A minibinder against a Burkholderiales copper/zinc superoxide dismutase domain

We start with a 68-residue minibinder that rests its first and third helices against a group of loops on its target, a superoxide dismutase copper/zinc binding domain-containing protein from Burkholderiales.

Here is the target: MPDAESAVAVLRTADGREAGKVTLVEVPSGVRLVVEATGLTPGQHGFHIHTNGACEAAPDATTGKSVAFGAAGGHFDPHATKHHGAPGDAPTHSHAGELPNLVADANGRATLQYVNAHVTLAPGPGSVAGRSLIVHADPDDYTTNPAGNSGPRVLCGRIEVAGAK

And here is the starting design: QMSEEEKLVRLLNVLFFQGKGMSADELERKLEELKRKAEKFENSKKAGIFKVSLAQIEQQLADKRARQ

On helix 1, the binder's Asn13 hydrogen-bonds to target Gln44 and, along with its neighbour Phe16, lies against target Val103. Binder Phe17 covers target Val103, Ala104 and Asp105. On helix 3, Ile49 meets target Asp141 and Tyr142, Val52 sits among target Pro87, Pro100 and Tyr142, and Ser53 also hydrogen-bonds to target Gln44.

All the structures are predicted, and every outcome is computed from the modelled interface rather than measured. Each mutant is made from, and compared with, the best design so far, which we call the working design.

1. We first evaluate F17Q, on helix 1, which is predicted to help binding. Glutamine keeps the ring's contacts with target Val103 and Asp105 and lets go of Ala104, while binder Gln56 comes to rest on target Pro100. Perhaps a slimmer side chain lets the helices settle more comfortably. We carry F17Q forward.

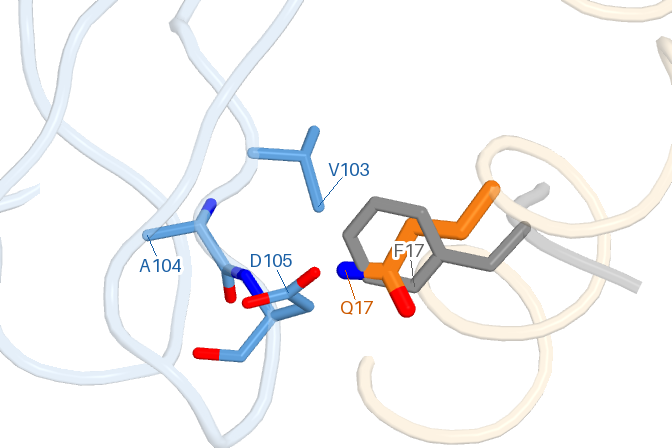
F17Q beside target Val103, Ala104 and Asp105, with the old side chain gray, the new one orange and target residues blue. The close-ups each come from a single predicted structure, whose polar contacts are dashed; the discussion ignores those that don't recur across predictions.

2. After I49M, on helix 3, predicted binding is sharply reduced. Isoleucine lies against target Asp141 and Tyr142, whereas the methionine mutant cannot be placed reliably. With no new contacts to read, we can only infer that a flexible, unbranched chain supports these loop residues less well.

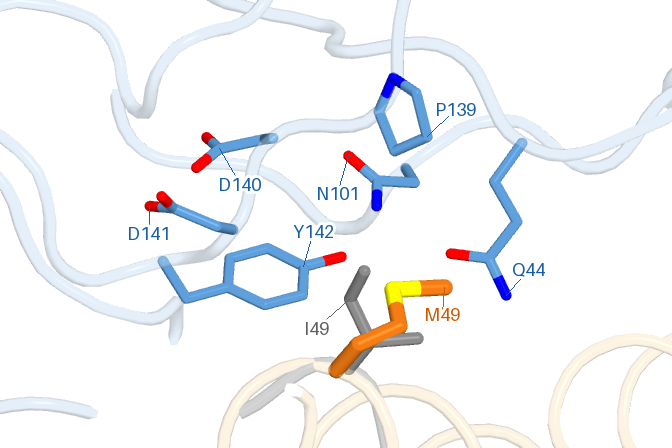
I49M overlaid on the earlier pose, near target Asp141 and Tyr142.

3. With Q56F, on helix 3, we expect binding to fall steeply. Glutamine touches target Pro100, and although aromatic rings often stack well on proline, this mutant has no dependable binding position. The ring may be too bulky or rigid here.

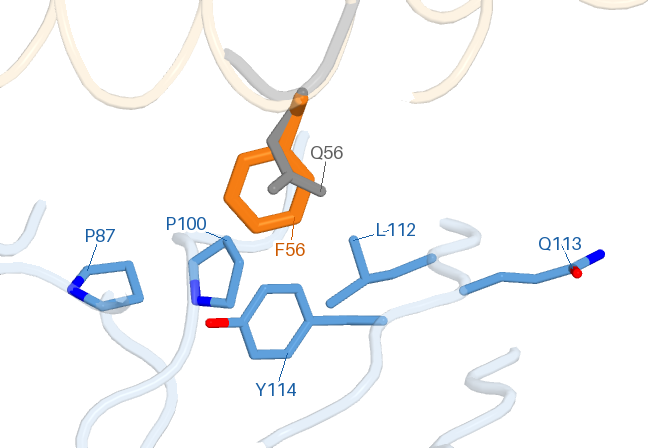
Q56F overlaid near target Pro87, Pro100 and Tyr114.

4. Next we evaluate V52F, which badly hurts predicted binding. Valine reaches from helix 3 into the rings of target Pro87, Pro100 and Tyr142, a natural setting for a small nonpolar group. Phenylalanine leaves the docking uncertain, plausibly because it overfills that space.

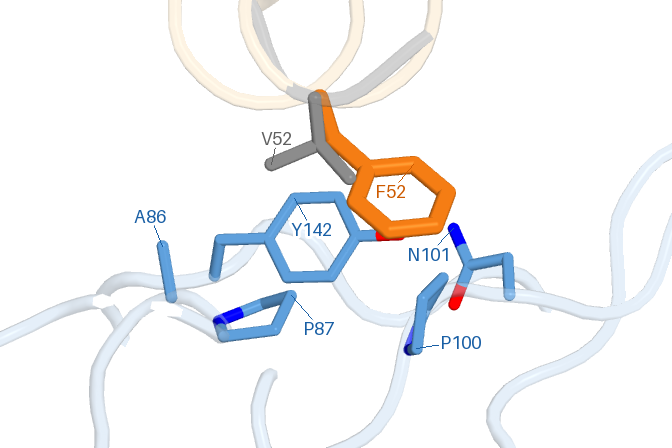
V52F overlaid among target Pro87, Pro100 and Tyr142.

5. Modelled binding after I49R is much weaker. You might imagine arginine pairing with target Asp141, but no trustworthy arrangement emerges. Opposite charge seems a poor replacement for isoleucine's compact fit against that aspartate and its neighbour Tyr142.

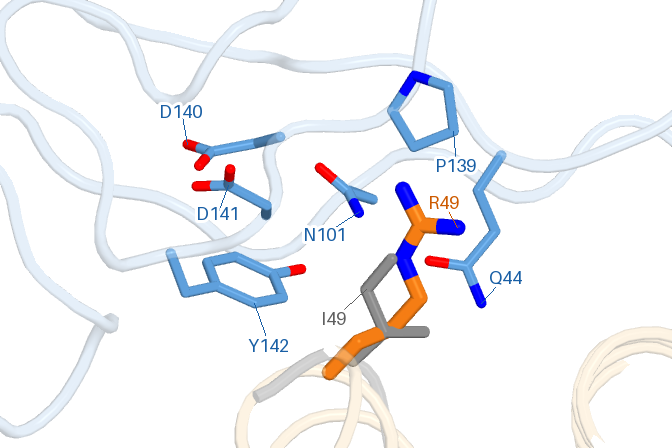
I49R overlaid near target Asp140, Asp141 and Tyr142.

6. Once we make I49D, binding is expected to drop far below that of the working design. The binder's placement is unresolved. A likely difficulty is that aspartate removes nonpolar surface from target Tyr142 while bringing negative charge toward target Asp141.

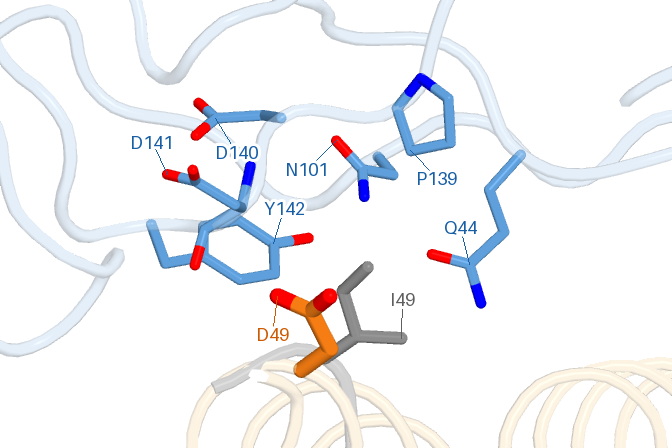
I49D overlaid beside the target loop from Pro139 to Tyr142.

7. On helix 1 we evaluate N13K, which is predicted to hurt binding severely. Asparagine both hydrogen-bonds to target Gln44 and touches target Val103; lysine yields no convincing complex. It is longer, charged and unable to accept a side-chain hydrogen bond, any of which could matter.

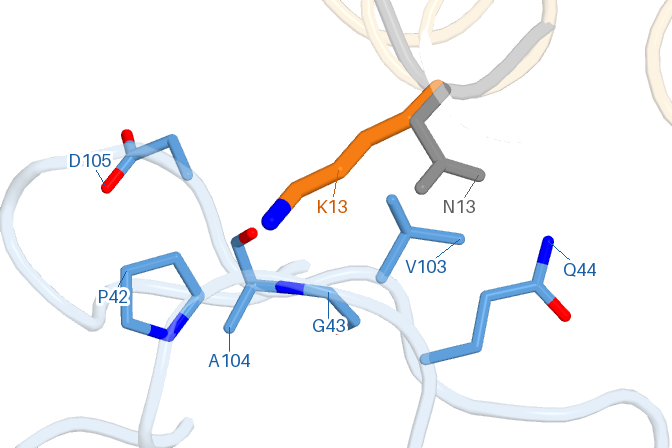
N13K overlaid near target Gln44 and Val103.

8. Following V52R, computed binding is greatly reduced. Valine's seat among target Pro87, Pro100 and Tyr142 gives way to an uncertain placement. Arginine and phenylalanine differ chemically but are both large, so limited room could explain both results.

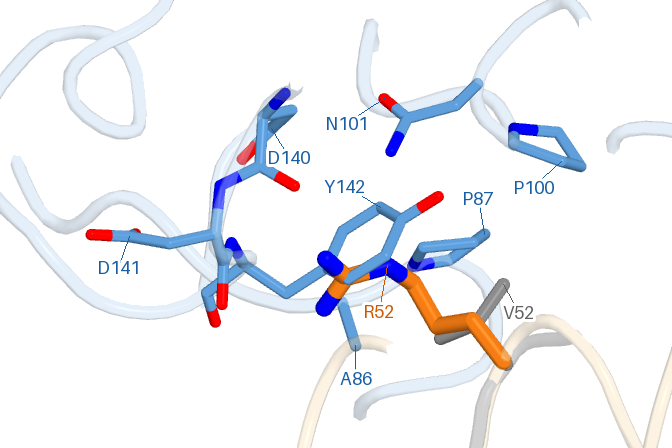
V52R overlaid among target Pro87, Pro100 and Tyr142.

9. With I49L, binding is expected to decrease sharply. Leucine only moves a branch one carbon outward, yet no reliable interface replaces the one in which isoleucine meets target Asp141 and Tyr142. That suggests shape matters even when size and hydrophobicity are preserved.

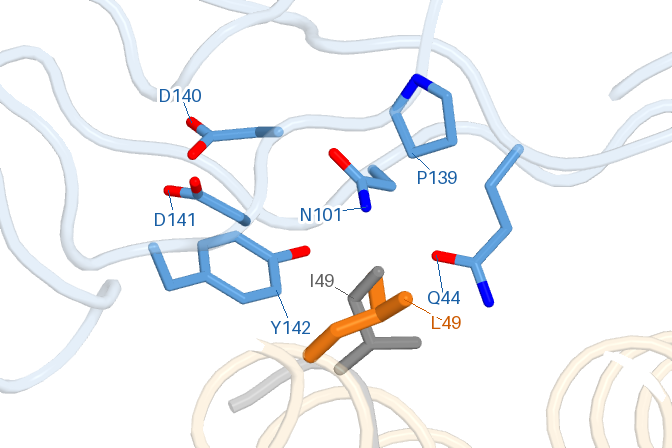
I49L with target Gln44, Asp141 and Tyr142.

10. Now we evaluate A55R, on helix 3, which helps predicted binding. Alanine has no consistent contact with the target, but arginine reaches the backbone of target Pro87 and donates a hydrogen bond. Binder Lys51 also gains a salt bridge to target Asp89. Both links probably help secure this loop, and A55R joins F17Q in the working design.

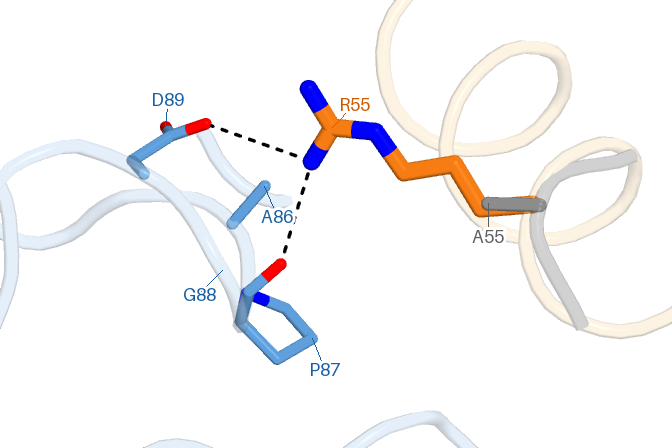
A55R beside target Ala86, Pro87, Gly88 and Asp89.

11. Predicted binding after N13F is far weaker. A phenyl ring could in principle cover target Val103, but it cannot reproduce asparagine's hydrogen bond to target Gln44. The mutant finds no well-defined position, perhaps through that loss, added bulk, or both.

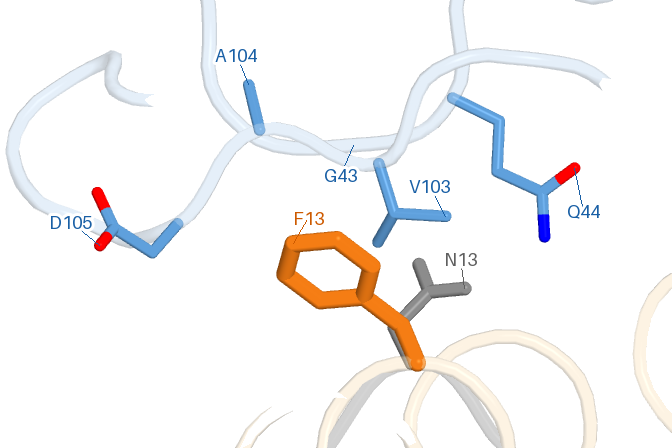
N13F overlaid near target Gly43, Gln44 and Val103.

12. When we try I49M with binder Arg55 now present, binding is expected to decrease. This time we can read the contacts: methionine keeps target Tyr142, loses Asp141, and touches Gln44 and Pro139 instead. Those new contacts apparently do not make up for isoleucine's fit, so Ile49 stays in the binder.

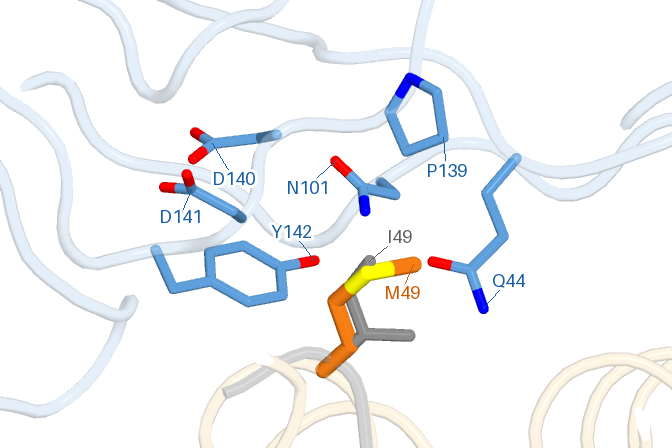
I49M with target Gln44, Pro139, Asp141 and Tyr142.

13. We evaluate I49S, which is predicted to hurt binding greatly. The model cannot settle where this binder belongs. Serine is small and polar, and probably leaves bare the surface of target Asp141 and Tyr142 that isoleucine covers.

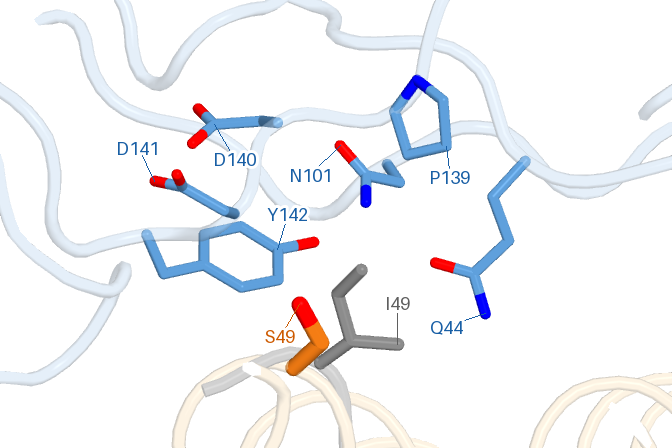
I49S overlaid near target Asp141 and Tyr142.

14. After I49L, now alongside binder Arg55, modelled binding is reduced. Leucine leans on target Gln44 and gives up both Asp141 and Tyr142. Elsewhere, binder Lys20 gains a hydrogen bond to Thr111 on a target strand, but that appears insufficient to offset the lost packing. We keep isoleucine.

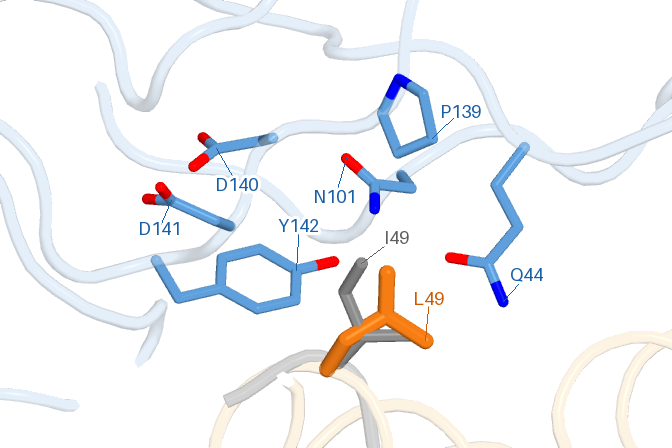
I49L beside target Gln44 and the loop from Pro139 to Tyr142.

15. With N13Y, we expect a large decrease in binding. Asparagine's contacts with target Gln44 and Val103 give way to an unresolved complex. Tyrosine can hydrogen-bond, but its hydroxyl sits at the far end of a large ring, presumably in the wrong place to stand in for a short amide.

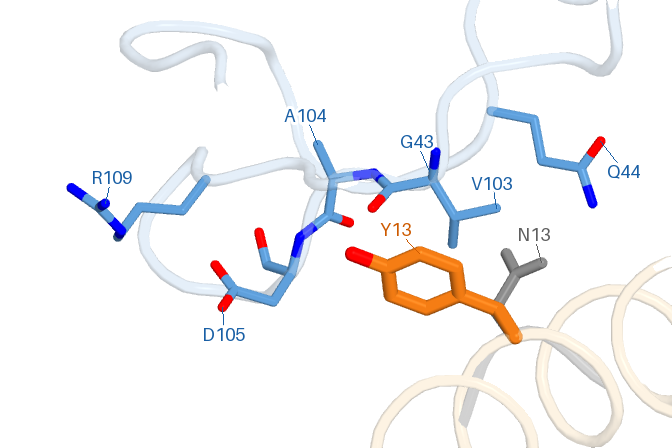
N13Y overlaid near target Gln44, Val103 and Arg109.

16. We then evaluate N13H, which strongly hurts predicted binding. Histidine can sometimes mimic asparagine, yet here it gives no credible docking. Taken with lysine, phenylalanine and tyrosine, it suggests that the site by target Gln44 and Val103 needs asparagine's small size, its hydrogen-bond geometry, or both.

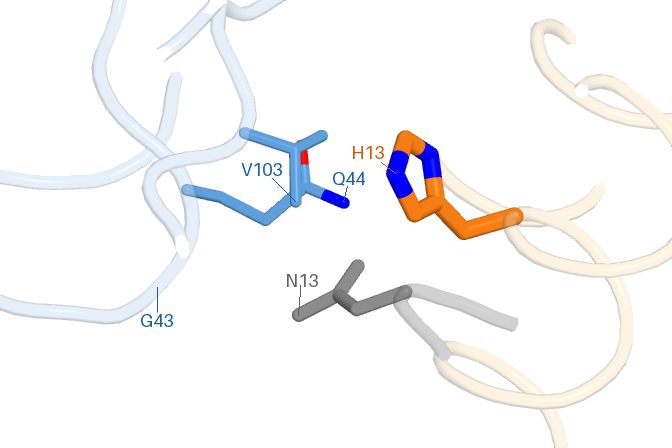
N13H with target Gly43, Gln44 and Val103.

17. Computed binding after Q17I is improved. In the working design, glutamine at this point hydrogen-bonds to the backbone of target Val103 and touches Asp105. Isoleucine gives up that bond and rests against both residues. Since glutamine itself outranks phenylalanine, hydrophobicity alone is an unlikely explanation; a compact, branched shape may fit this loop better. We carry Q17I forward.

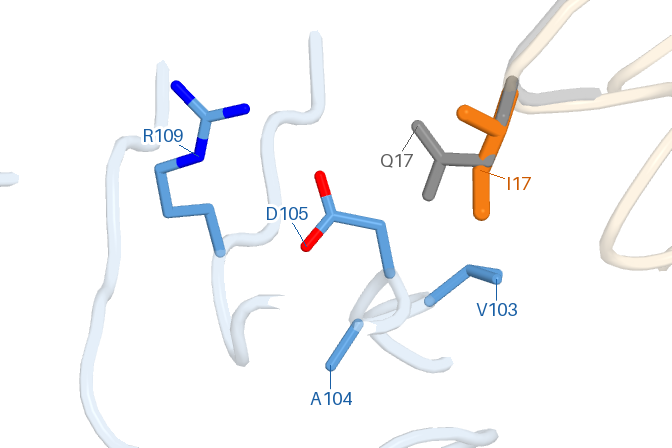
Q17I beside target Val103, Ala104 and Asp105.

18. Once we introduce I49Q, binding is expected to fall a long way. Glutamine puts a flexible polar chain where isoleucine meets target Asp141 and Tyr142, and the binder's position becomes doubtful. Again, the likely cost is the loss of a closely fitting nonpolar group.

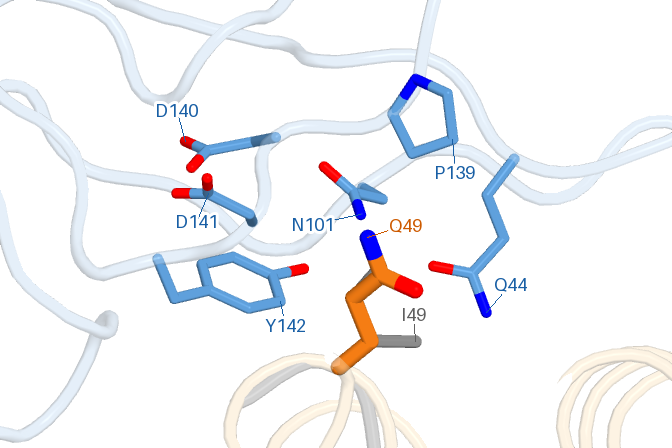
I49Q overlaid near target Gln44, Asp141 and Tyr142.

19. We evaluate K45A, which leaves predicted binding about the same. This position lies in a binder loop, and neither lysine nor alanine keeps in contact with the target, which probably explains the indifference. The working design retains Lys45.

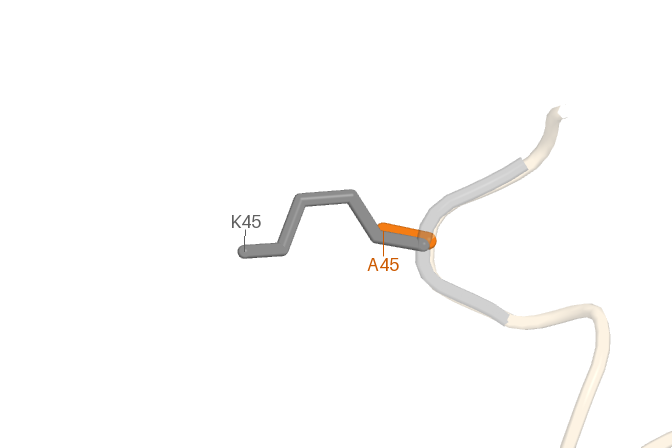
K45A, with no target residue close enough to be drawn.

The best design overall differs from the start by F17I and A55R. It is predicted to bind far better than the starting design, and its interface is modelled with confidence.

Here is its sequence: QMSEEEKLVRLLNVLFIQGKGMSADELERKLEELKRKAEKFENSKKAGIFKVSLRQIEQQLADKRARQ

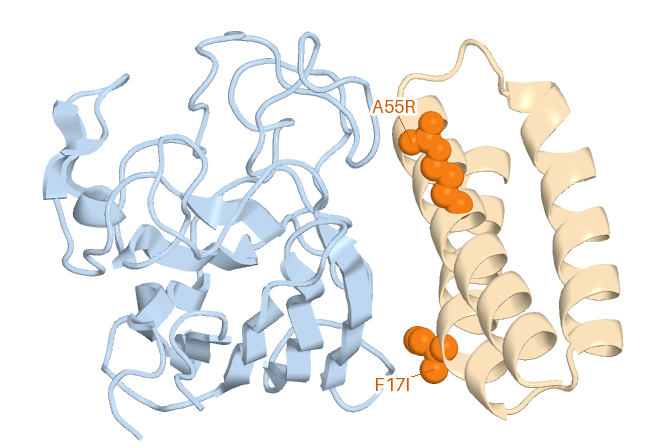
The whole final complex, with the target pale blue, the binder pale orange and the side chains that differ from the start as orange spheres.

So what does this target want from a binder? On helix 1, the predictions favor the short amide of Asn13 against target Gln44 and Val103, and a compact, branched Ile17 against target Val103 and Asp105. Binder Phe16 touches target Val103, and Ser53 on helix 3 hydrogen-bonds to target Gln44, though no substitution tests either.

On helix 3, they favor isoleucine at position 49 against target Asp141 and Tyr142, and a small nonpolar valine at 52 among target Pro87, Pro100 and Tyr142. Around these, longer polar side chains suit the models: binder Arg55 reaches the backbone of target Pro87, Lys51 pairs with target Asp89, and Gln56 lies on target Pro100.

The predictions argue against larger side chains at binder positions 13 and 52, phenylalanine at 17 or 56, and polar or charged groups at 49, where even leucine and methionine fall short. They favor preserving the close fit of Asn13, Ile49 and Val52 in the binder and refining the contacts around them.